Substitutions in a minibinder against starvation-inducible DNA-binding protein

The target is starvation-inducible DNA-binding protein, and the binder is an 89-residue helical minibinder. Every statement about binding here is inferred from predicted structures, and neither structures nor outcomes were measured.

Target sequence: MSNTNNTTNQIGLEKADMSEVIAKLNSLLSSYHMFYINVRGYHWNVKGEHFFTLHPKFEELYTALQLQIDEIAERILTLGGTPLHAYSDFAQHTSISEDKNVKDGTTCVNGVVSGLQALIAEQRQVSALAVESDDQGTADLVDAYVQEQEKLIWMYNAFLG

Starting binder sequence: MLSPAERARRRRSSRSSALTDPNSPRGRRRAALFRKLERHRRRRMAAGGPGLEQLERAFLRLRSLYAAGEDSPAARRARKRAIVAVLSV

Computed backbone of the complex, before any changes:
Amino acid sequence: MSNTNNTTNQIGLEKADMSEVIAKLNSLLSSYHMFYINVRGYHWNVKGEHFFTLHPKFEELYTALQLQIDEIAERILTLGGTPLHAYSDFAQHTSISEDKNVKDGTTCVNGVVSGLQALIAEQRQVSALAVESDDQGTADLVDAYVQEQEKLIWMYNAFLG
Amino acid sequence: MLSPAERARRRRSSRSSALTDPNSPRGRRRAALFRKLERHRRRRMAAGGPGLEQLERAFLRLRSLYAAGEDSPAARRARKRAIVAVLSV
Repeated sequence: MSNTNNTTNQIGLEKADMSEVIAKLNSLLSSYHMFYINVRGYHWNVKGEHFFTLHPKFEELYTALQLQIDEIAERILTLGGTPLHAYSDFAQHTSISEDKNVKDGTTCVNGVVSGLQALIAEQRQVSALAVESDDQGTADLVDAYVQEQEKLIWMYNAFLG
Repeated sequence: MLSPAERARRRRSSRSSALTDPNSPRGRRRAALFRKLERHRRRRMAAGGPGLEQLERAFLRLRSLYAAGEDSPAARRARKRAIVAVLSV
């Protein structure tokens, strides 16, 4: 039927469909922030024989996460939402727990794999909700992250042997 | 009476619901999503573990919602809740 009641947003998606997608993207954004700070902690605190290998790899990882955080926040804005932007809100909505005082290289890498698995699971839910809401742009965005993060899991698991 | 091409078209048409029309990009994406959720269900059932009753109930609900073919905002919300429930297991 027609859009005489202004039922679509500026990019042609039904406004009524966007609240769940936006809420899930904000949960994902929160999980990304938590994982980001965990990986920065791994980068700072890792010690032992694998330091020179892991230290730069953790930096590569959180650098990619920082870019993805901005892309997720901007997608929320594009859909007509407001990205969460307070540490307390991130802590409340994240699916990833804080990982404090980790110094052992193997323990750090296990934390990276677990965090990537959590992001992938969350992103599969976002993608499915986006498809149901006719929001292929969001589905494509997070599906690309899933593909990259699946590859990273293989690589970090290769470290673990 | 019907040609092979006509029988093939009928089979595709009879497998389509209003939501998974193979002649529309949205219908094809919904069909692909449903197949992914079905594979997820099969993998989780094969692996065992907690939550399988919840998974089965959520998947049967989702299948019923797809079969009903309604595409109102309320129907989409119900399908989205079922999708999350399936993927949470």

The site is mostly helical and rich in acidic residues. One stretch of the target includes E14, D17 and E20, and another runs from A121 to Q136, with nonpolar A128, L129 and V131 close to acidic E132 and D134. Each variant is made from the running best, initially the starting design, and compared with it.

The variant carrying R26F and L87K shows a large predicted loss in affinity. In the starting design, binder R26 in helix 2 forms a salt bridge with target D134 and a hydrogen bond to the backbone of E132, while binder L87, in the terminal loop, rests against target Q125. Phenylalanine can make neither polar interaction, and lysine puts a charge at a packing position. The variant has no reliable pose, and the two effects cannot be separated.

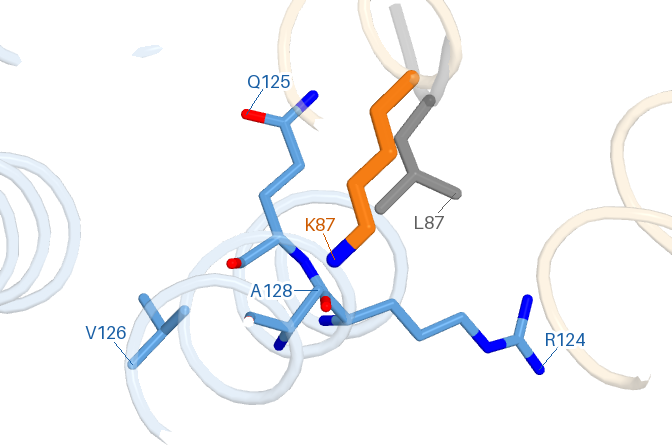
L87K, laid onto the earlier design's pose near target R124, Q125, V126 and A128, with the old side chain gray, the new one orange and target residues blue. Only one of the repeated predictions is pictured each time, with dashes for its possible hydrogen bonds; the description keeps to bonds found in a majority of the models.

After S64D and K80R, the binder is predicted to bind more tightly. Position 64 in helix 3 makes no consistent target contact with either side chain. In helix 4, R80 keeps the lysine's salt bridges to target D17 and E20, its hydrogen bond to S133 and its packing against E20, L129 and E132. It trades a hydrogen bond to the D17 backbone for packing against that residue. The broad guanidinium group may suit this acidic cluster, although neither substitution is tested alone. Both are carried forward.

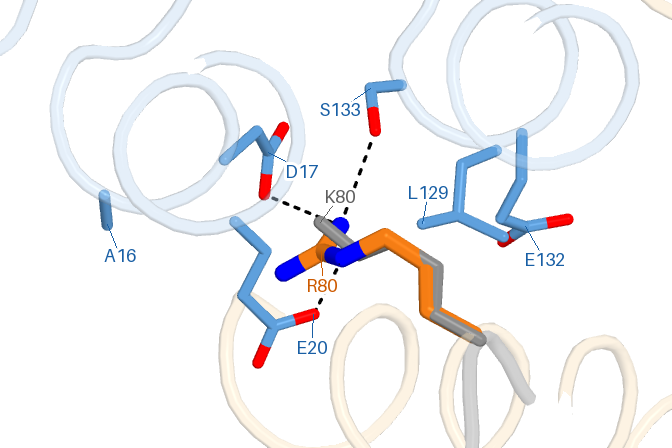
K80R with target A16, D17, E20, L129, E132 and S133.

Under E70L, predicted affinity for the target goes down. Neither glutamate nor leucine at this binder loop position engages the target consistently, so the contacts do not explain the loss. E70 is retained.

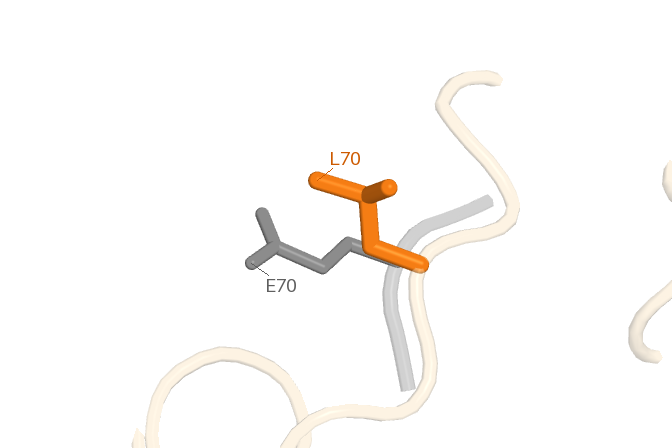
E70L, with no target residue close enough to be drawn.

P73V merits attention because it is predicted to improve binding. The proline in binder helix 4 only grazes target A16, whereas valine packs against it. A small branched hydrocarbon is a reasonable partner for an alanine methyl group, and this closer fit may explain the gain. The variant becomes the running best.

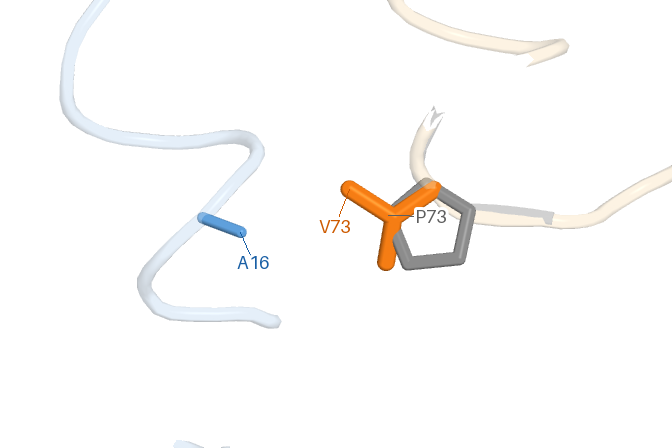
P73V beside target A16.

R76M is strongly unfavorable for predicted binding. Binder R76 in helix 4 lies against target D17 and forms a salt bridge with it, and the variant can no longer be placed with confidence. Methionine offers a long side chain without the charge, which suggests that the ion pair is what matters here.

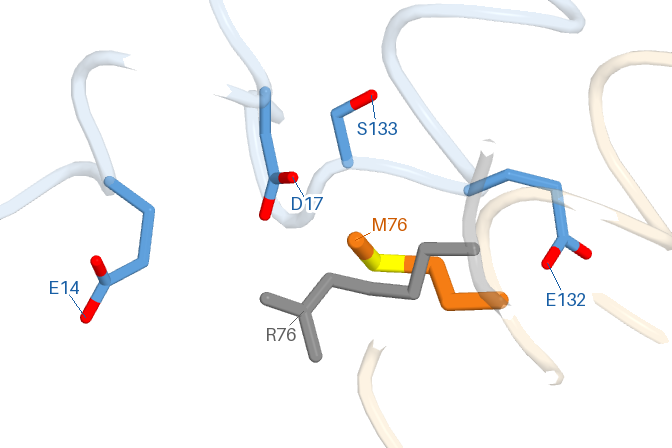
R76M with target E14, D17, E132 and S133.

The predicted consequence of R79H with L87Q is greatly weakened binding. Binder R79 in helix 4 packs against target E132 and pairs with its charge, a role that the shorter, mostly neutral histidine is unlikely to fill. Glutamine also replaces the nonpolar surface that L87 presents to target Q125. No dependable pose emerges, and either substitution could be responsible.

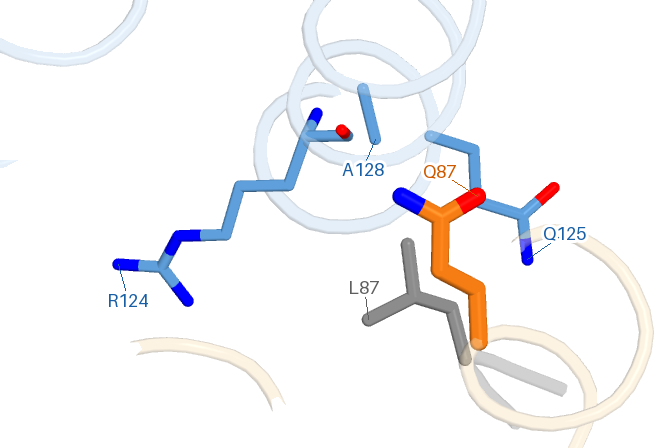
L87Q, laid onto the earlier design's pose near target R124, Q125 and A128.

Variant Y66H, modelled against the target, shows a large loss in affinity. The tyrosine in binder helix 3 donates a hydrogen bond to target E132, while histidine makes no lasting contact, probably because it is too short. Binder R26 also loses its hydrogen bond to the E132 backbone.

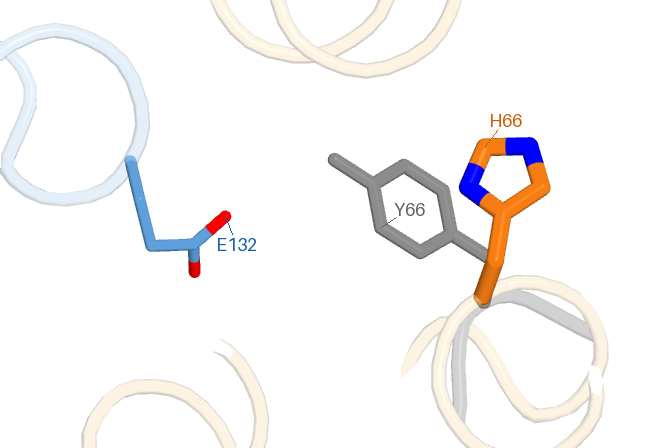
Y66H beside target E132.

After L33I, the binder is expected to bind much more loosely. Both side chains, in helix 2, pack against target A128 and V131, but contacts disappear elsewhere: binder R26 with the E132 backbone, the salt bridge from binder R29 to D134, and the packing of binder R76 against D17. Isoleucine branches closer to the backbone and may seat the helix differently, so equal size and hydrophobicity appear insufficient.

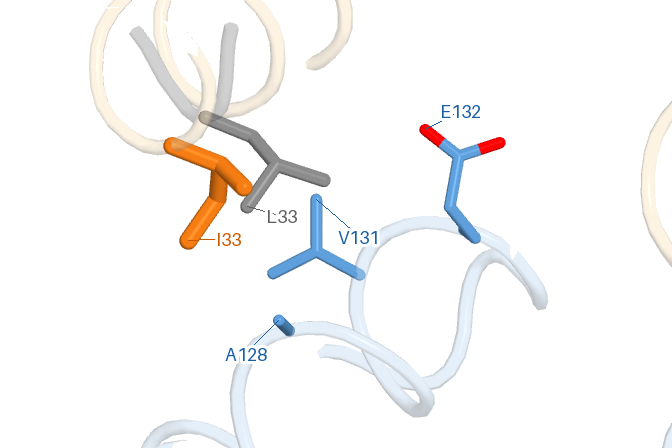
L33I with target A128, V131 and E132.

Under R26K, predicted affinity falls. Lysine still lies against target D134 but forms neither the salt bridge to it nor the hydrogen bond to the E132 backbone, and binder R29 also loses its salt bridge to D134. Since the charge is conserved, arginine's reach and multiple hydrogen-bond donors seem to be what this position uses.

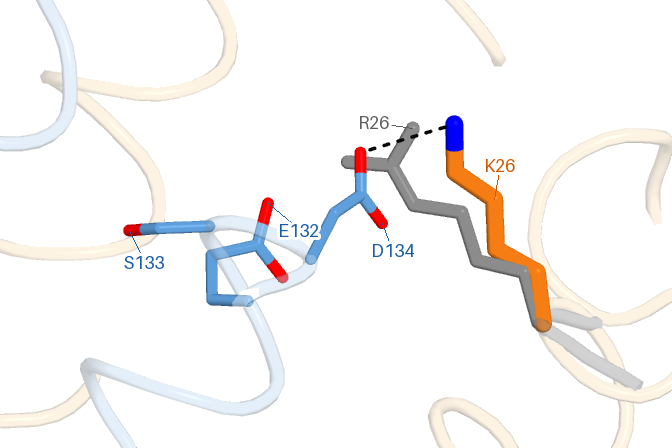
R26K with target E132, S133 and D134.

The pairing of R29I and Y66K is notable because it is predicted to impair binding severely. In helix 2, binder R29 forms a salt bridge with target D134 and both packs against and hydrogen-bonds to Q136, whereas isoleucine only packs against V131. K66 makes no consistent contact, despite a charge complementary to target E132. Binder R30 gains a salt bridge to D134, but the hydrogen bonds from R26 to the E132 backbone and from R80 to S133 are lost. The share due to each substitution is unknown.

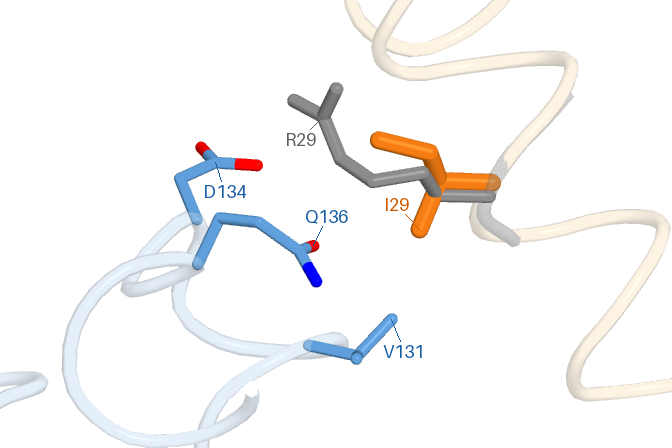
R29I with target V131, D134 and Q136.

Y66F is unfavorable for predicted binding. Without the hydroxyl, the ring only brushes target E132, and binder R26 again loses its hydrogen bond to the E132 backbone. This supports a role for the hydroxyl. The loss is smaller than with histidine, so the six-membered ring may also contribute.

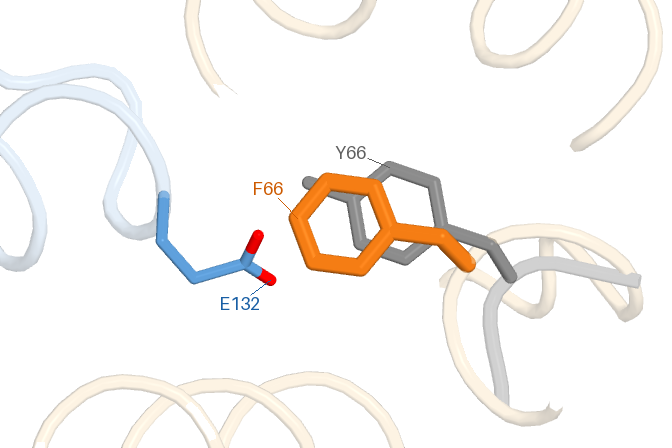
Y66F beside target E132.

The predicted consequence of V73Y with I83Y is sharply weakened binding. In the running best, these helix 4 residues pack against target A16 and E132, respectively. Two bulky rings may crowd places that accommodate compact side chains, but the variant has no trustworthy pose in which to check this, and neither change is isolated.

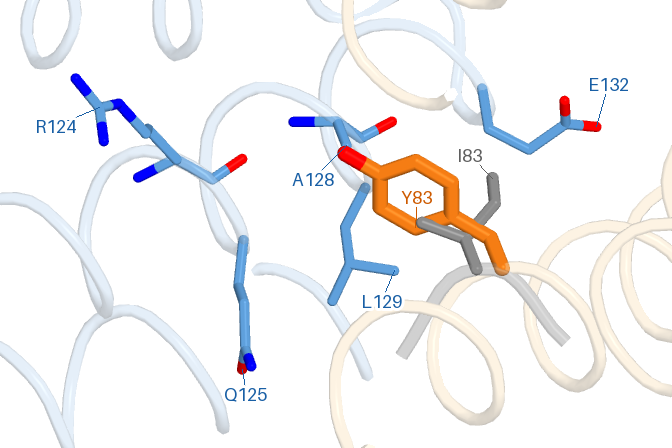
I83Y, laid onto the earlier design's pose near target R124, Q125, A128, L129 and E132.

Variant S88L shows a large computed loss in affinity. Serine and leucine in the binder's terminal loop both make only marginal contact with target Q125. Farther away, binder R26 loses its hydrogen bond to the E132 backbone and R29 its salt bridge to D134. The local contacts do not account for this shift.

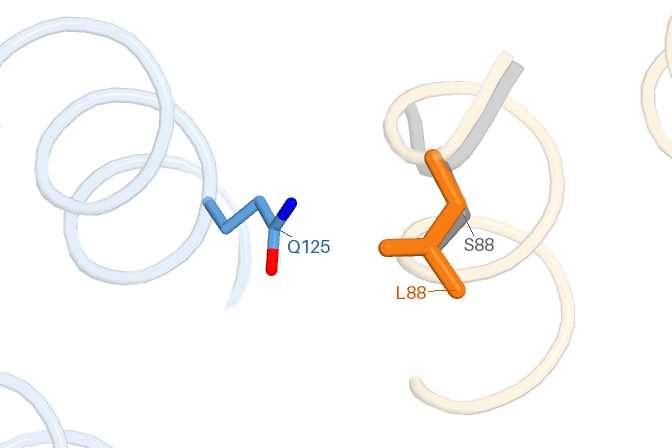
S88L beside target Q125.

After S88P, the binder is predicted to bind more tightly. Proline also scarcely meets target Q125, but nearby binder residues gain contacts: I83 packs against L129, the L87 backbone hydrogen-bonds to Q125, and V89 packs against E122. Proline restricts the backbone and may hold the tail in a useful shape, as serine and leucine would not. The gain comes despite losing the V73 contact with A16 and the R26 hydrogen bond to the E132 backbone, so neither appears essential. This variant becomes the running best.

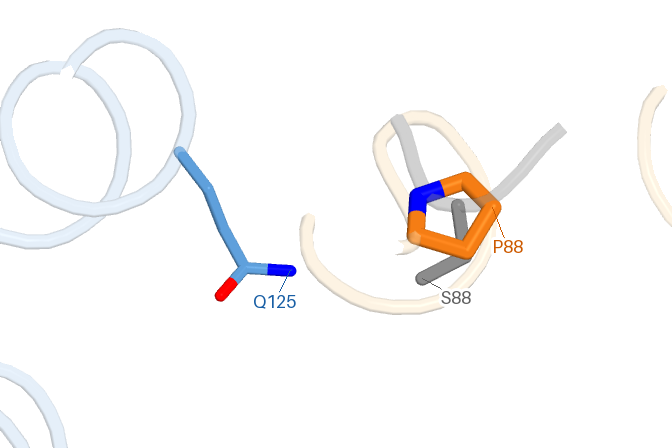
S88P beside target Q125.

Under R26S and R79Y, predicted affinity drops steeply. The substitutions remove the arginines that pack against and form salt bridges with target D134 and E132, and no credible pose results. Neutral side chains probably cannot replace these ion pairs, although the individual effects are unresolved.

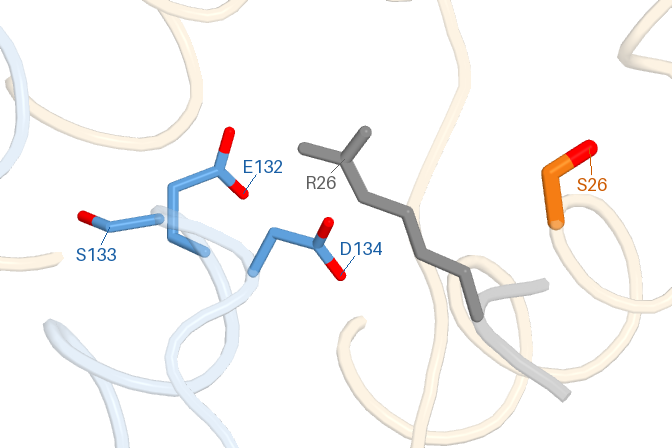
R26S, laid onto the earlier design's pose near target E132, S133 and D134.

The overall best design carries S64D, P73V, K80R and S88P. It is predicted to bind far better than the starting design, with a confidently modelled interface.

Final binder sequence: MLSPAERARRRRSSRSSALTDPNSPRGRRRAALFRKLERHRRRRMAAGGPGLEQLERAFLRLRDLYAAGEDSVAARRARRRAIVAVLPV

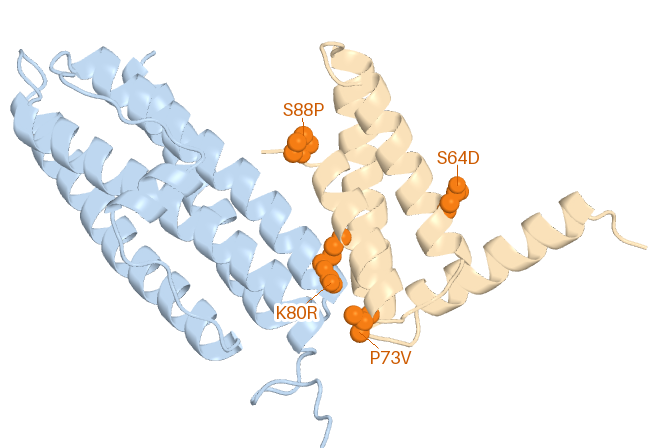
The final complex, with the target pale blue, the binder pale orange and side chains that differ from the start as orange spheres.

The predictions favor a binder that meets this target's acidic residues with arginines: R26 at D134, R76 at D17, R79 at E132, and R80 at D17 and E20. In the final model, binder R77 also pairs with E20, and R29 hydrogen-bonds to Q136. The evidence is most direct for R26 and R76, which are tested singly. The predictions also favor tyrosine at 66 for its hydrogen bond to target E132, and leucine at 33 against A128 and V131. Aliphatic I83, V84, L87 and V89 cover target L129, Q125 and E122, with valine preferred at 73 and proline at 88. The changes to avoid are removing the charge of the tested interface arginines, leucine at 70 or 88, tyrosines at both 73 and 83, and the seemingly conservative R26K, L33I and Y66F.